# An antibody Fv against a bacterial thioredoxin-like protein

The target was a bacterial thioredoxin-like fold domain-containing protein.

Target sequence: MTIEVFGPGCQRCQATLRAVQEAVRMVAIEANVTEIHDPKEMAKAQVMFTPAVRINGEVKCTGRVPQAIEVTTWLATAAAATEF

Starting Fv, numbered sequentially along each chain: VH: QVQLPESGPRLVKPSETLSLTCSVSGESISSGNSRLTWIRQHPGKGLEWIGNIFNGILTHYSPSLKTRLTISIDTSKNQFYLRLNSATAADTAVYYCARSRLIFDEDTYFVGVMDVWGQGTTVTVSS VL: DIVMTQSPLSLPVTPGEPASISCRSSQSLSYNNGSYDLDWYLQKPGQSPQLLIYLASTRASGVPDRFSGSGSGTYFTLKISRVEAEDVGVYYCMQTLKIPSTFGQGTKVEIK

Computed backbone of the complex, before any changes:
Amino acid sequence: MTIEVFGPGCQRCQATLRAVQEAVRMVAIEANVTEIHDPKEMAKAQVMFTPAVRINGEVKCTGRVPQAIEVTTWLATAAAATEF
Amino acid sequence: QVQLPESGPRLVKPSETLSLTCSVSGESISSGNSRLTWIRQHPGKGLEWIGNIFNGILTHYSPSLKTRLTISIDTSKNQFYLRLNSATAADTAVYYCARSRLIFDEDTYFVGVMDVWGQGTTVTVSS
Amino acid sequence: DIVMTQSPLSLPVTPGEPASISCRSSQSLSYNNGSYDLDWYLQKPGQSPQLLIYLASTRASGVPDRFSGSGSGTYFTLKISRVEAEDVGVYYCMQTLKIPSTFGQGTKVEIK
């Protein structure tokens, strides 16, 4: 599973990264979590507002810090879909 | 207030499917961010994790049982299930279900621990 | 798989005396620096397991303060400051960091 956190590295971006990392631990999945700071990559992903979270190529949120509880749902759903 | 009684046949013949039900009372299993787990204990032995279902969506199975094991839920009955195909005498055990609750600690810190256990149900696999 | 090794496997005690149980993991249980996915359970005779300690050192609700957990990395300890008759049973450590979750072999605490 590939998880990308878009943003310039601000406090909101770090809060988003922490929420993603905690969700990965709680859901007990193997995931590659990367930060994307490059504006060119944000433009390619059509990310207009940060922080943003992309899971397996699908943008799940932009312009806000997600709650950890909703990230766990996104990850569980994505992991279940790849099992079938 | 949450209770997790296990039920199912006490005797299973070899090669048949071992099927157990965990009936949840005191909370809804469709509420988010919970993990429902099956644990077993062989006669005179320690505890063995079998598998879980997270958030009603994602299952994890013990690698040693994965090819024979299915864990599922029925949210309308507030129950979750264990099916273990091709039973052998090695599957004779007490089977427990357990609930892990997500606990917030100091902001967004999550802790998921098995804080509620069923009473256990004994299953014997014998001809 | 992460192997959990408990010592001792049998621990006869005199009521009022301290008891100590160790648990060693084959890999570090650290996640997020300073937190450890190590739990302790007690199974009293004829009962289901009950949670005592989580995150290596945090007592579960309703657990007496004579129980304490400590440790880091790969080595963890459960201590009972003064054993009571109700504390008899089998104590298990468990890791939840990696699938499959795994238990130690158990430590049977009994009155001698």

Every structure and binding outcome here came from computer modelling, not measurement.

## The heavy-chain loops

We began with heavy G112->D, and its predicted effect on binding was neutral against the reference, meaning the best design so far. This CDR-H3 glycine had only grazed the target's M26. The aspartate packed against it, and light Y31 reached the target's Q21, but neither brought a clear gain, so the glycine stayed.

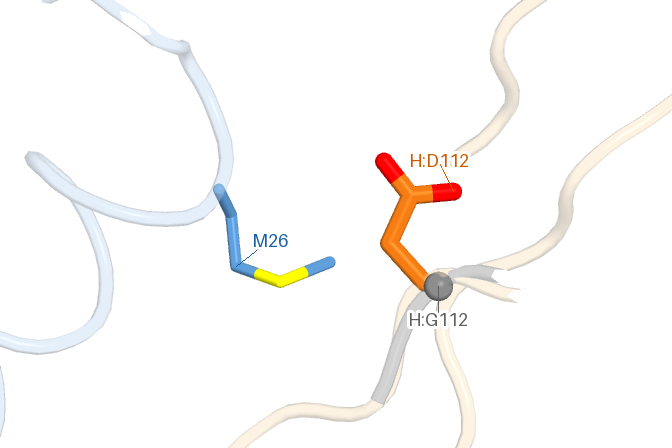
Heavy G112->D beside M26, with the old side chain in gray, the new one in orange and the target in blue. These views use one predicted model apiece and draw its polar contacts as dashes; the discussion ignores those that don't recur across predictions.

With heavy L58->W, predicted binding went down. In CDR-H2, the leucine had rested on the target's A76, A79 and A80, and with tryptophan the complex could not be modelled reliably. That alanine-rich helical face may have had no recess for so large a ring.

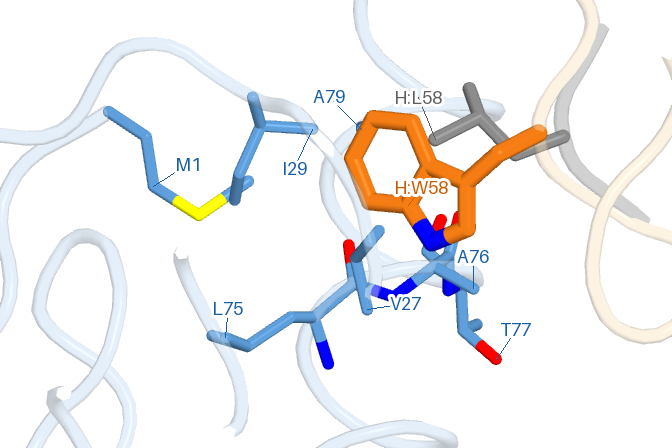
Heavy L58->W laid onto the earlier pose, near the target's V27, I29, A76 and A79.

The design carrying heavy F54->Y and heavy F110->Y was probably a weaker binder than the reference. F54 had packed against the target's V27, T72 and A76. F110 had lain against E22, M26, A68 and T72, with a backbone hydrogen bond to R25. The new design had no dependable pose. Burying a hydroxyl without a partner is costly, though we could not tell which tyrosine mattered.

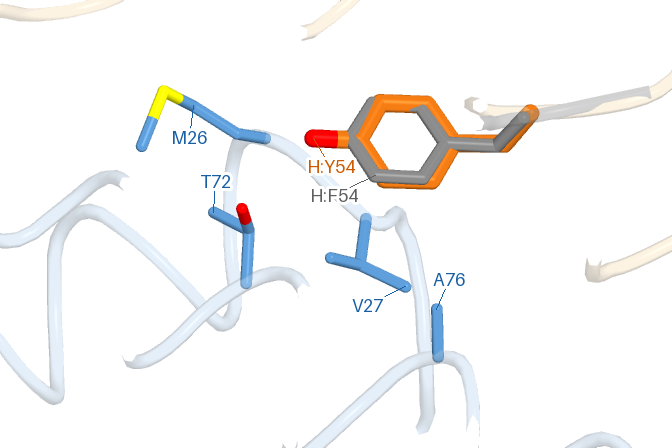
Heavy F54->Y with the target's M26, V27, T72 and A76.

As for heavy F110->Q, it was predicted to bind about as well as the reference. The glutamine kept none of the ring's contacts steadily, and the pose shifted. Heavy S100 now met the target's M26, heavy L102 met E22 and light Y31 met Q21, perhaps making up the loss. We did not keep the change, but it suggested that this ring was dispensable.

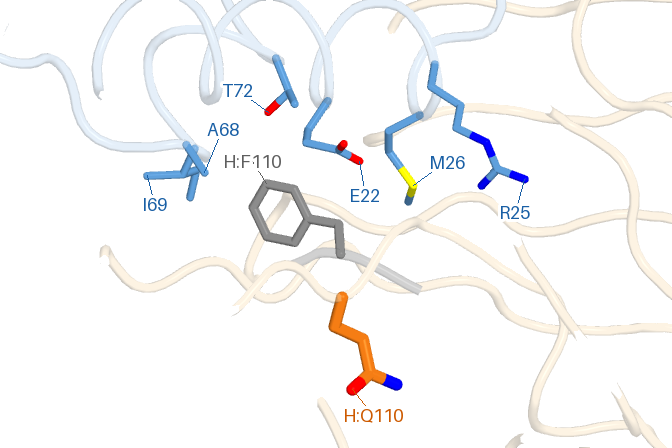
Heavy F110->Q among the target's E22, R25, M26, A68, I69 and T72.

Predicted affinity after heavy N33->F turned out lower. This CDR-H1 asparagine had touched the target's I69 and hydrogen-bonded to T72. Phenylalanine could not make that bond and needed more room, which might explain why no convincing pose emerged.

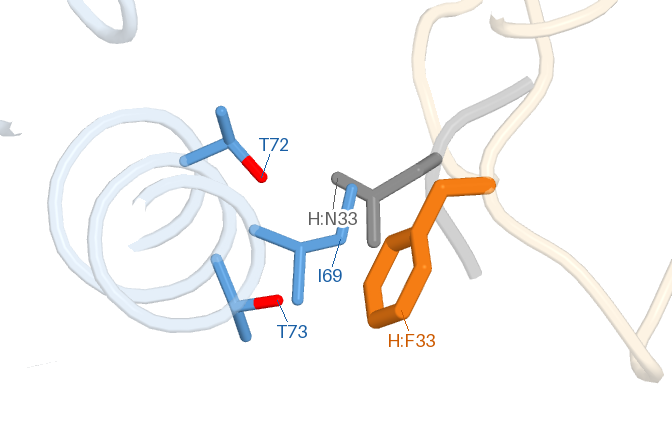
Heavy N33->F near the target's I69, T72 and T73.

## The loops facing E22, R25 and M26

Computationally, the design with heavy T59->S and light D37->L compared unfavorably with the reference. T59 had only brushed the target's E83, whereas D37, in CDR-L1, had formed a salt bridge with R25. The new pose was uncertain. Taking away the arginine's charged partner seemed the likelier cause, but neither change was tested alone.

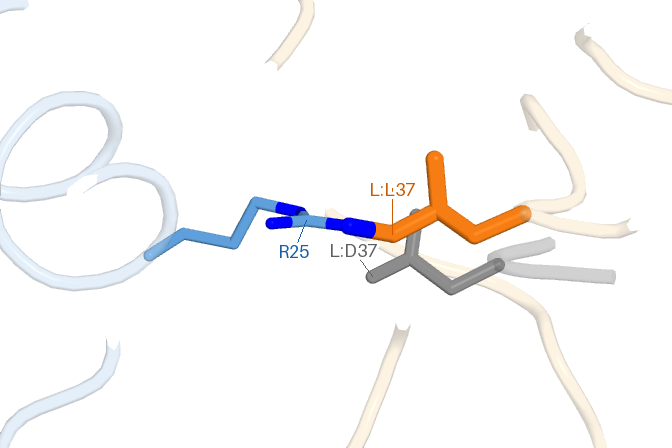
Light D37->L beside the target's R25.

The predicted effect of heavy F110->S was a large improvement, and this design became the reference. The serine kept the backbone hydrogen bond to the target's R25 and the contact with M26, and it hydrogen-bonded to E22 through both backbone and side chain. Meanwhile heavy F104 settled onto M26, I69 and T72, partly where the old ring had been. A small residue at 110 apparently let CDR-H3 fit closer and made room for another ring. Polarity alone seemed insufficient, since the longer glutamine had brought no gain.

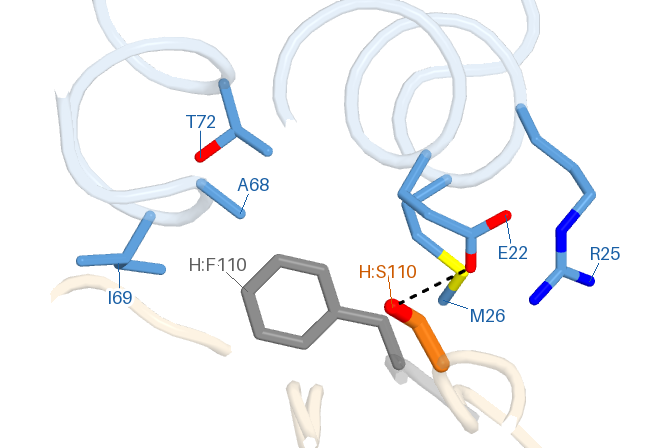
Heavy F110->S with the target's E22, R25, M26, A68, I69 and T72.

## CDR-H2 and CDR-H3 along the target's helices

With heavy I57->V, predicted binding fell relative to the new reference. Both side chains packed against the target's A76, so the contacts did not explain the drop. Valine, a carbon shorter, may simply have covered that surface less well.

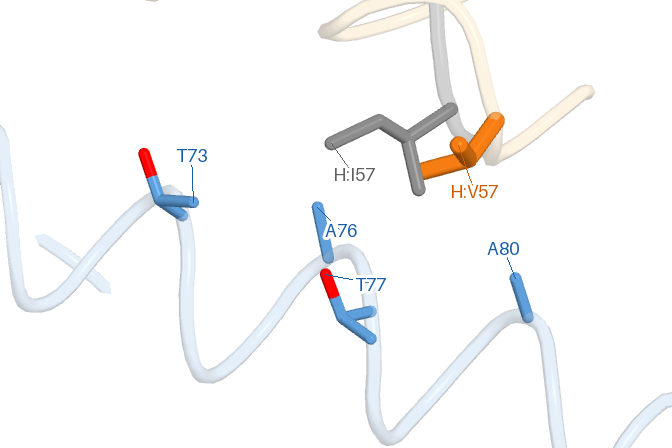
Heavy I57->V near the target's T73, A76, T77 and A80.

The design combining heavy F104->Y and light D37->Y was probably a far weaker binder. F104 had occupied the target's largely nonpolar patch of M26, A68, I69 and T72, while D37 had packed against R25 and paired with its charge. The model could no longer place the antibody with confidence. A hydroxyl in the patch, the missing negative charge, or both could have been responsible.

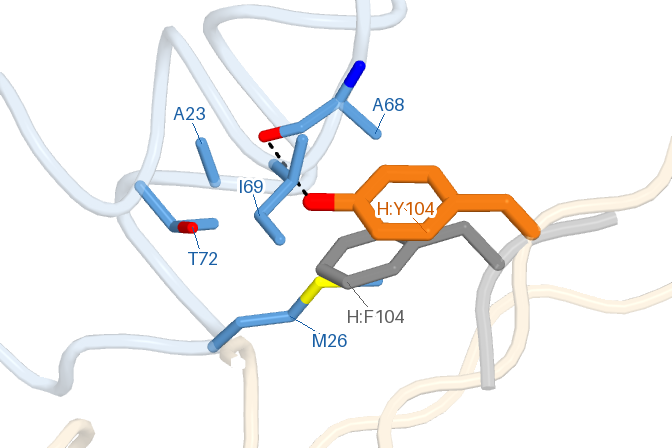
Heavy F104->Y with the target's A23, M26, A68, I69 and T72.

Heavy S110->L together with light Y31->L was predicted to bind much more loosely. Leucine 110 kept the backbone bonds to the target's E22 and R25 but lost the side-chain bond to E22. It spread onto A68 and I69, while heavy F104 lost M26 and T72, as though the two were competing for space. On the light chain, leucine 31 still touched R25 but gave up the tyrosine's packing on Q21 and its hydrogen bond to that residue's backbone. Either change could have contributed.

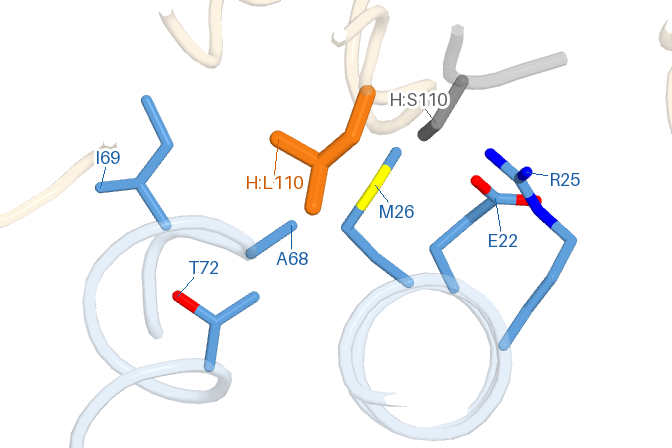
Heavy S110->L among the target's E22, R25, M26, A68, I69 and T72.

After heavy F104->M and heavy V111->T, computed affinity came out far lower. The methionine made no lasting contact with the patch the ring had covered. Threonine 111 packed on the target's M26 and hydrogen-bonded to its backbone, where valine had hardly reached. Heavy Y109 gained contacts with E22, R25 and M26, but heavy S110 lost its bonds to E22. The loop seemed to have rearranged, plausibly for want of its aromatic anchor, although the two changes were not separated.

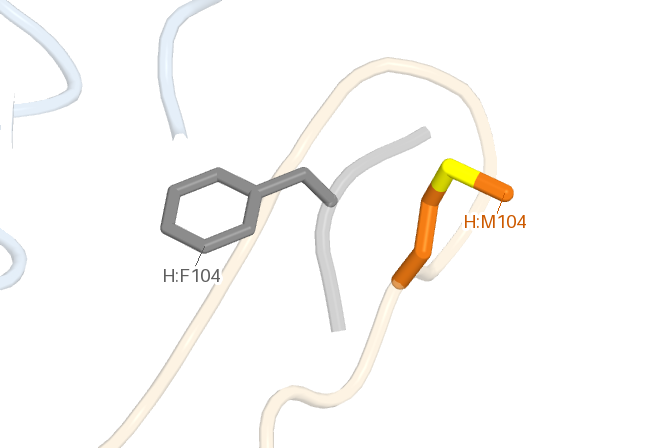
Heavy F104->M, with the old binder laid onto the new pose and no target residue close enough to be drawn.

In the calculations, heavy N55->L with heavy Y109->H compared favorably with the reference and replaced it. Histidine 109 hydrogen-bonded to the target's E22, which the tyrosine had only skimmed. Leucine 55 gave up the asparagine's hydrogen bond to T73 and made only glancing contact with T72 and T73. Elsewhere, heavy F54 gained M26 as heavy F104 let go of it, and heavy E106 packed on A68 and bonded to its backbone. Heavy N33 lost I69, and heavy T108 lost a backbone bond to R18. A compact hydrogen-bond donor beside a glutamate made chemical sense, but the credit belonged to the pair.

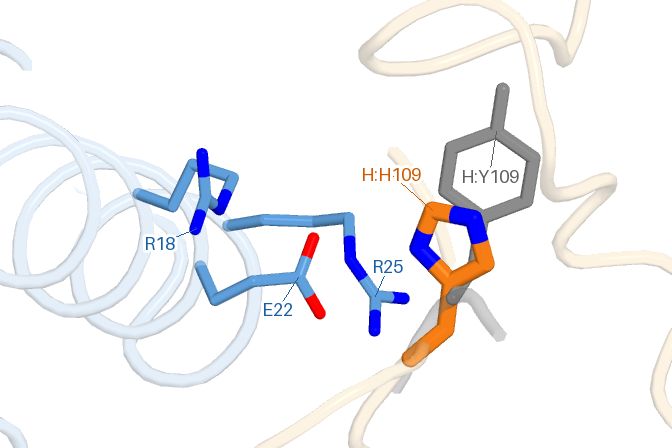
Heavy Y109->H near the target's R18, E22 and R25.

Judged against this reference, the predicted effect of heavy S110->L alone was a reduction in binding. The leucine retained the backbone bonds to the target's E22 and R25, and added packing on E22 to that on M26. Yet heavy F104 lost I69 and T72, and heavy E106 lost its bond to A68. This supported the idea that bulk at 110 kept the rest of the loop from seating.

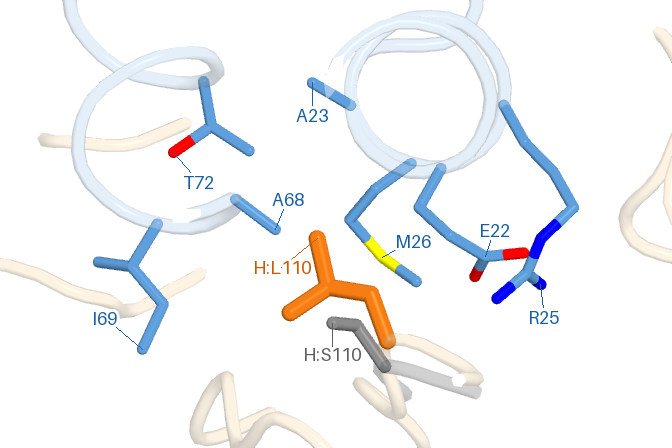
Heavy S110->L with the target's E22, R25, M26, A68, I69 and T72.

With heavy L55->I, predicted binding also went down. Isoleucine packed on the target's T73 and A76, more than leucine had managed, and heavy F104 regained M26. The contacts therefore offered no explanation, though branching next to the backbone might have strained CDR-H2.

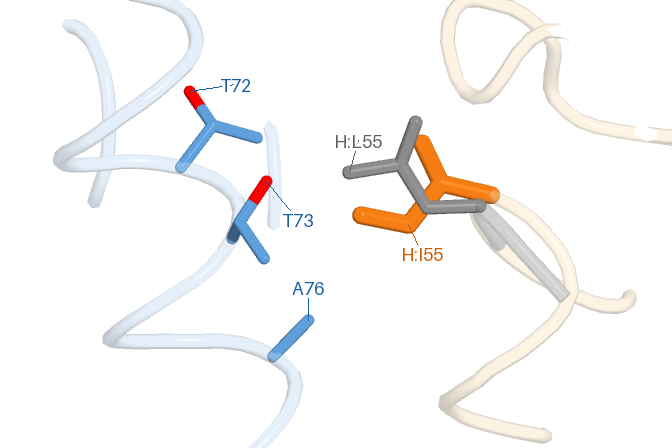
Heavy L55->I beside the target's T72, T73 and A76.

The heavy T108->W design was probably weaker than the reference. Threonine had scarcely met the target's E22, whereas tryptophan lay across R18, Q21 and E22 and made a backbone bond to E22. However, heavy E106 left A68, and heavy H60 lost its hydrogen bond to the backbone of V27. The extra contact on this polar stretch seemed to come at the expense of the fit elsewhere.

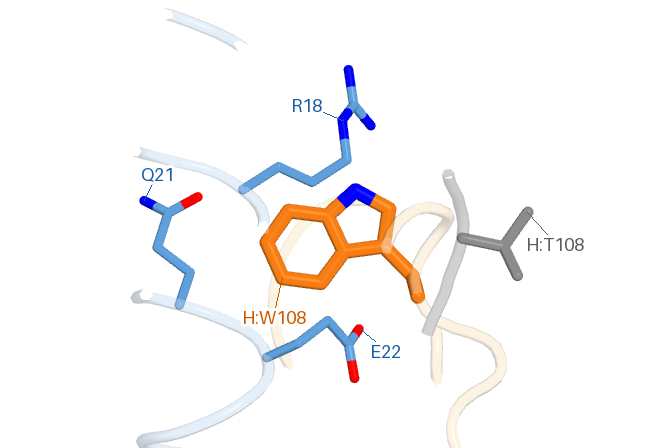
Heavy T108->W near the target's R18, Q21 and E22, with the old binder laid onto the new pose.

## The whole interface

The best design carried heavy N55->L, Y109->H and F110->S, with the light chain unchanged. It was predicted to bind far better than the starting Fv, and its modelled interface was moderately confident.

Final sequence: VH: QVQLPESGPRLVKPSETLSLTCSVSGESISSGNSRLTWIRQHPGKGLEWIGNIFLGILTHYSPSLKTRLTISIDTSKNQFYLRLNSATAADTAVYYCARSRLIFDEDTHSVGVMDVWGQGTTVTVSS VL: DIVMTQSPLSLPVTPGEPASISCRSSQSLSYNNGSYDLDWYLQKPGQSPQLLIYLASTRASGVPDRFSGSGSGTYFTLKISRVEAEDVGVYYCMQTLKIPSTFGQGTKVEIK

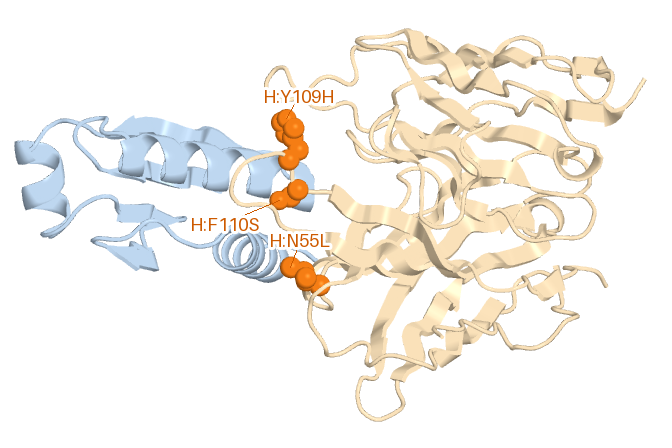
The final complex, with the target in pale blue, the binder in pale orange and the side chains that differ from the start as orange spheres.

On the target's nonpolar surface, the predictions favored phenylalanine at heavy 104 over A68, I69 and T72, and at heavy 54 over M26, V27, T72 and A76. They favored keeping heavy I57 and L58 on the alanine-rich helix, where a smaller residue at 57 or a bulkier one at 58 fared worse.

Around the target's Q21, E22 and R25, the favored design supplied polar partners: light D37 for the salt bridge to R25, light Y31 for Q21, and heavy H109, accompanied by heavy L55, for E22. Several of these preferences rested on paired changes and remained tentative.

The clearest predicted preference was for a small serine at heavy 110, its backbone bonded to E22 and R25, apparently leaving room for heavy F104. The predictions argued against leucine at heavy 110, isoleucine at heavy 55 and large rings at heavy 33, 58 and 108. Extra contacts at one position counted for little when the rest of the interface lost its fit.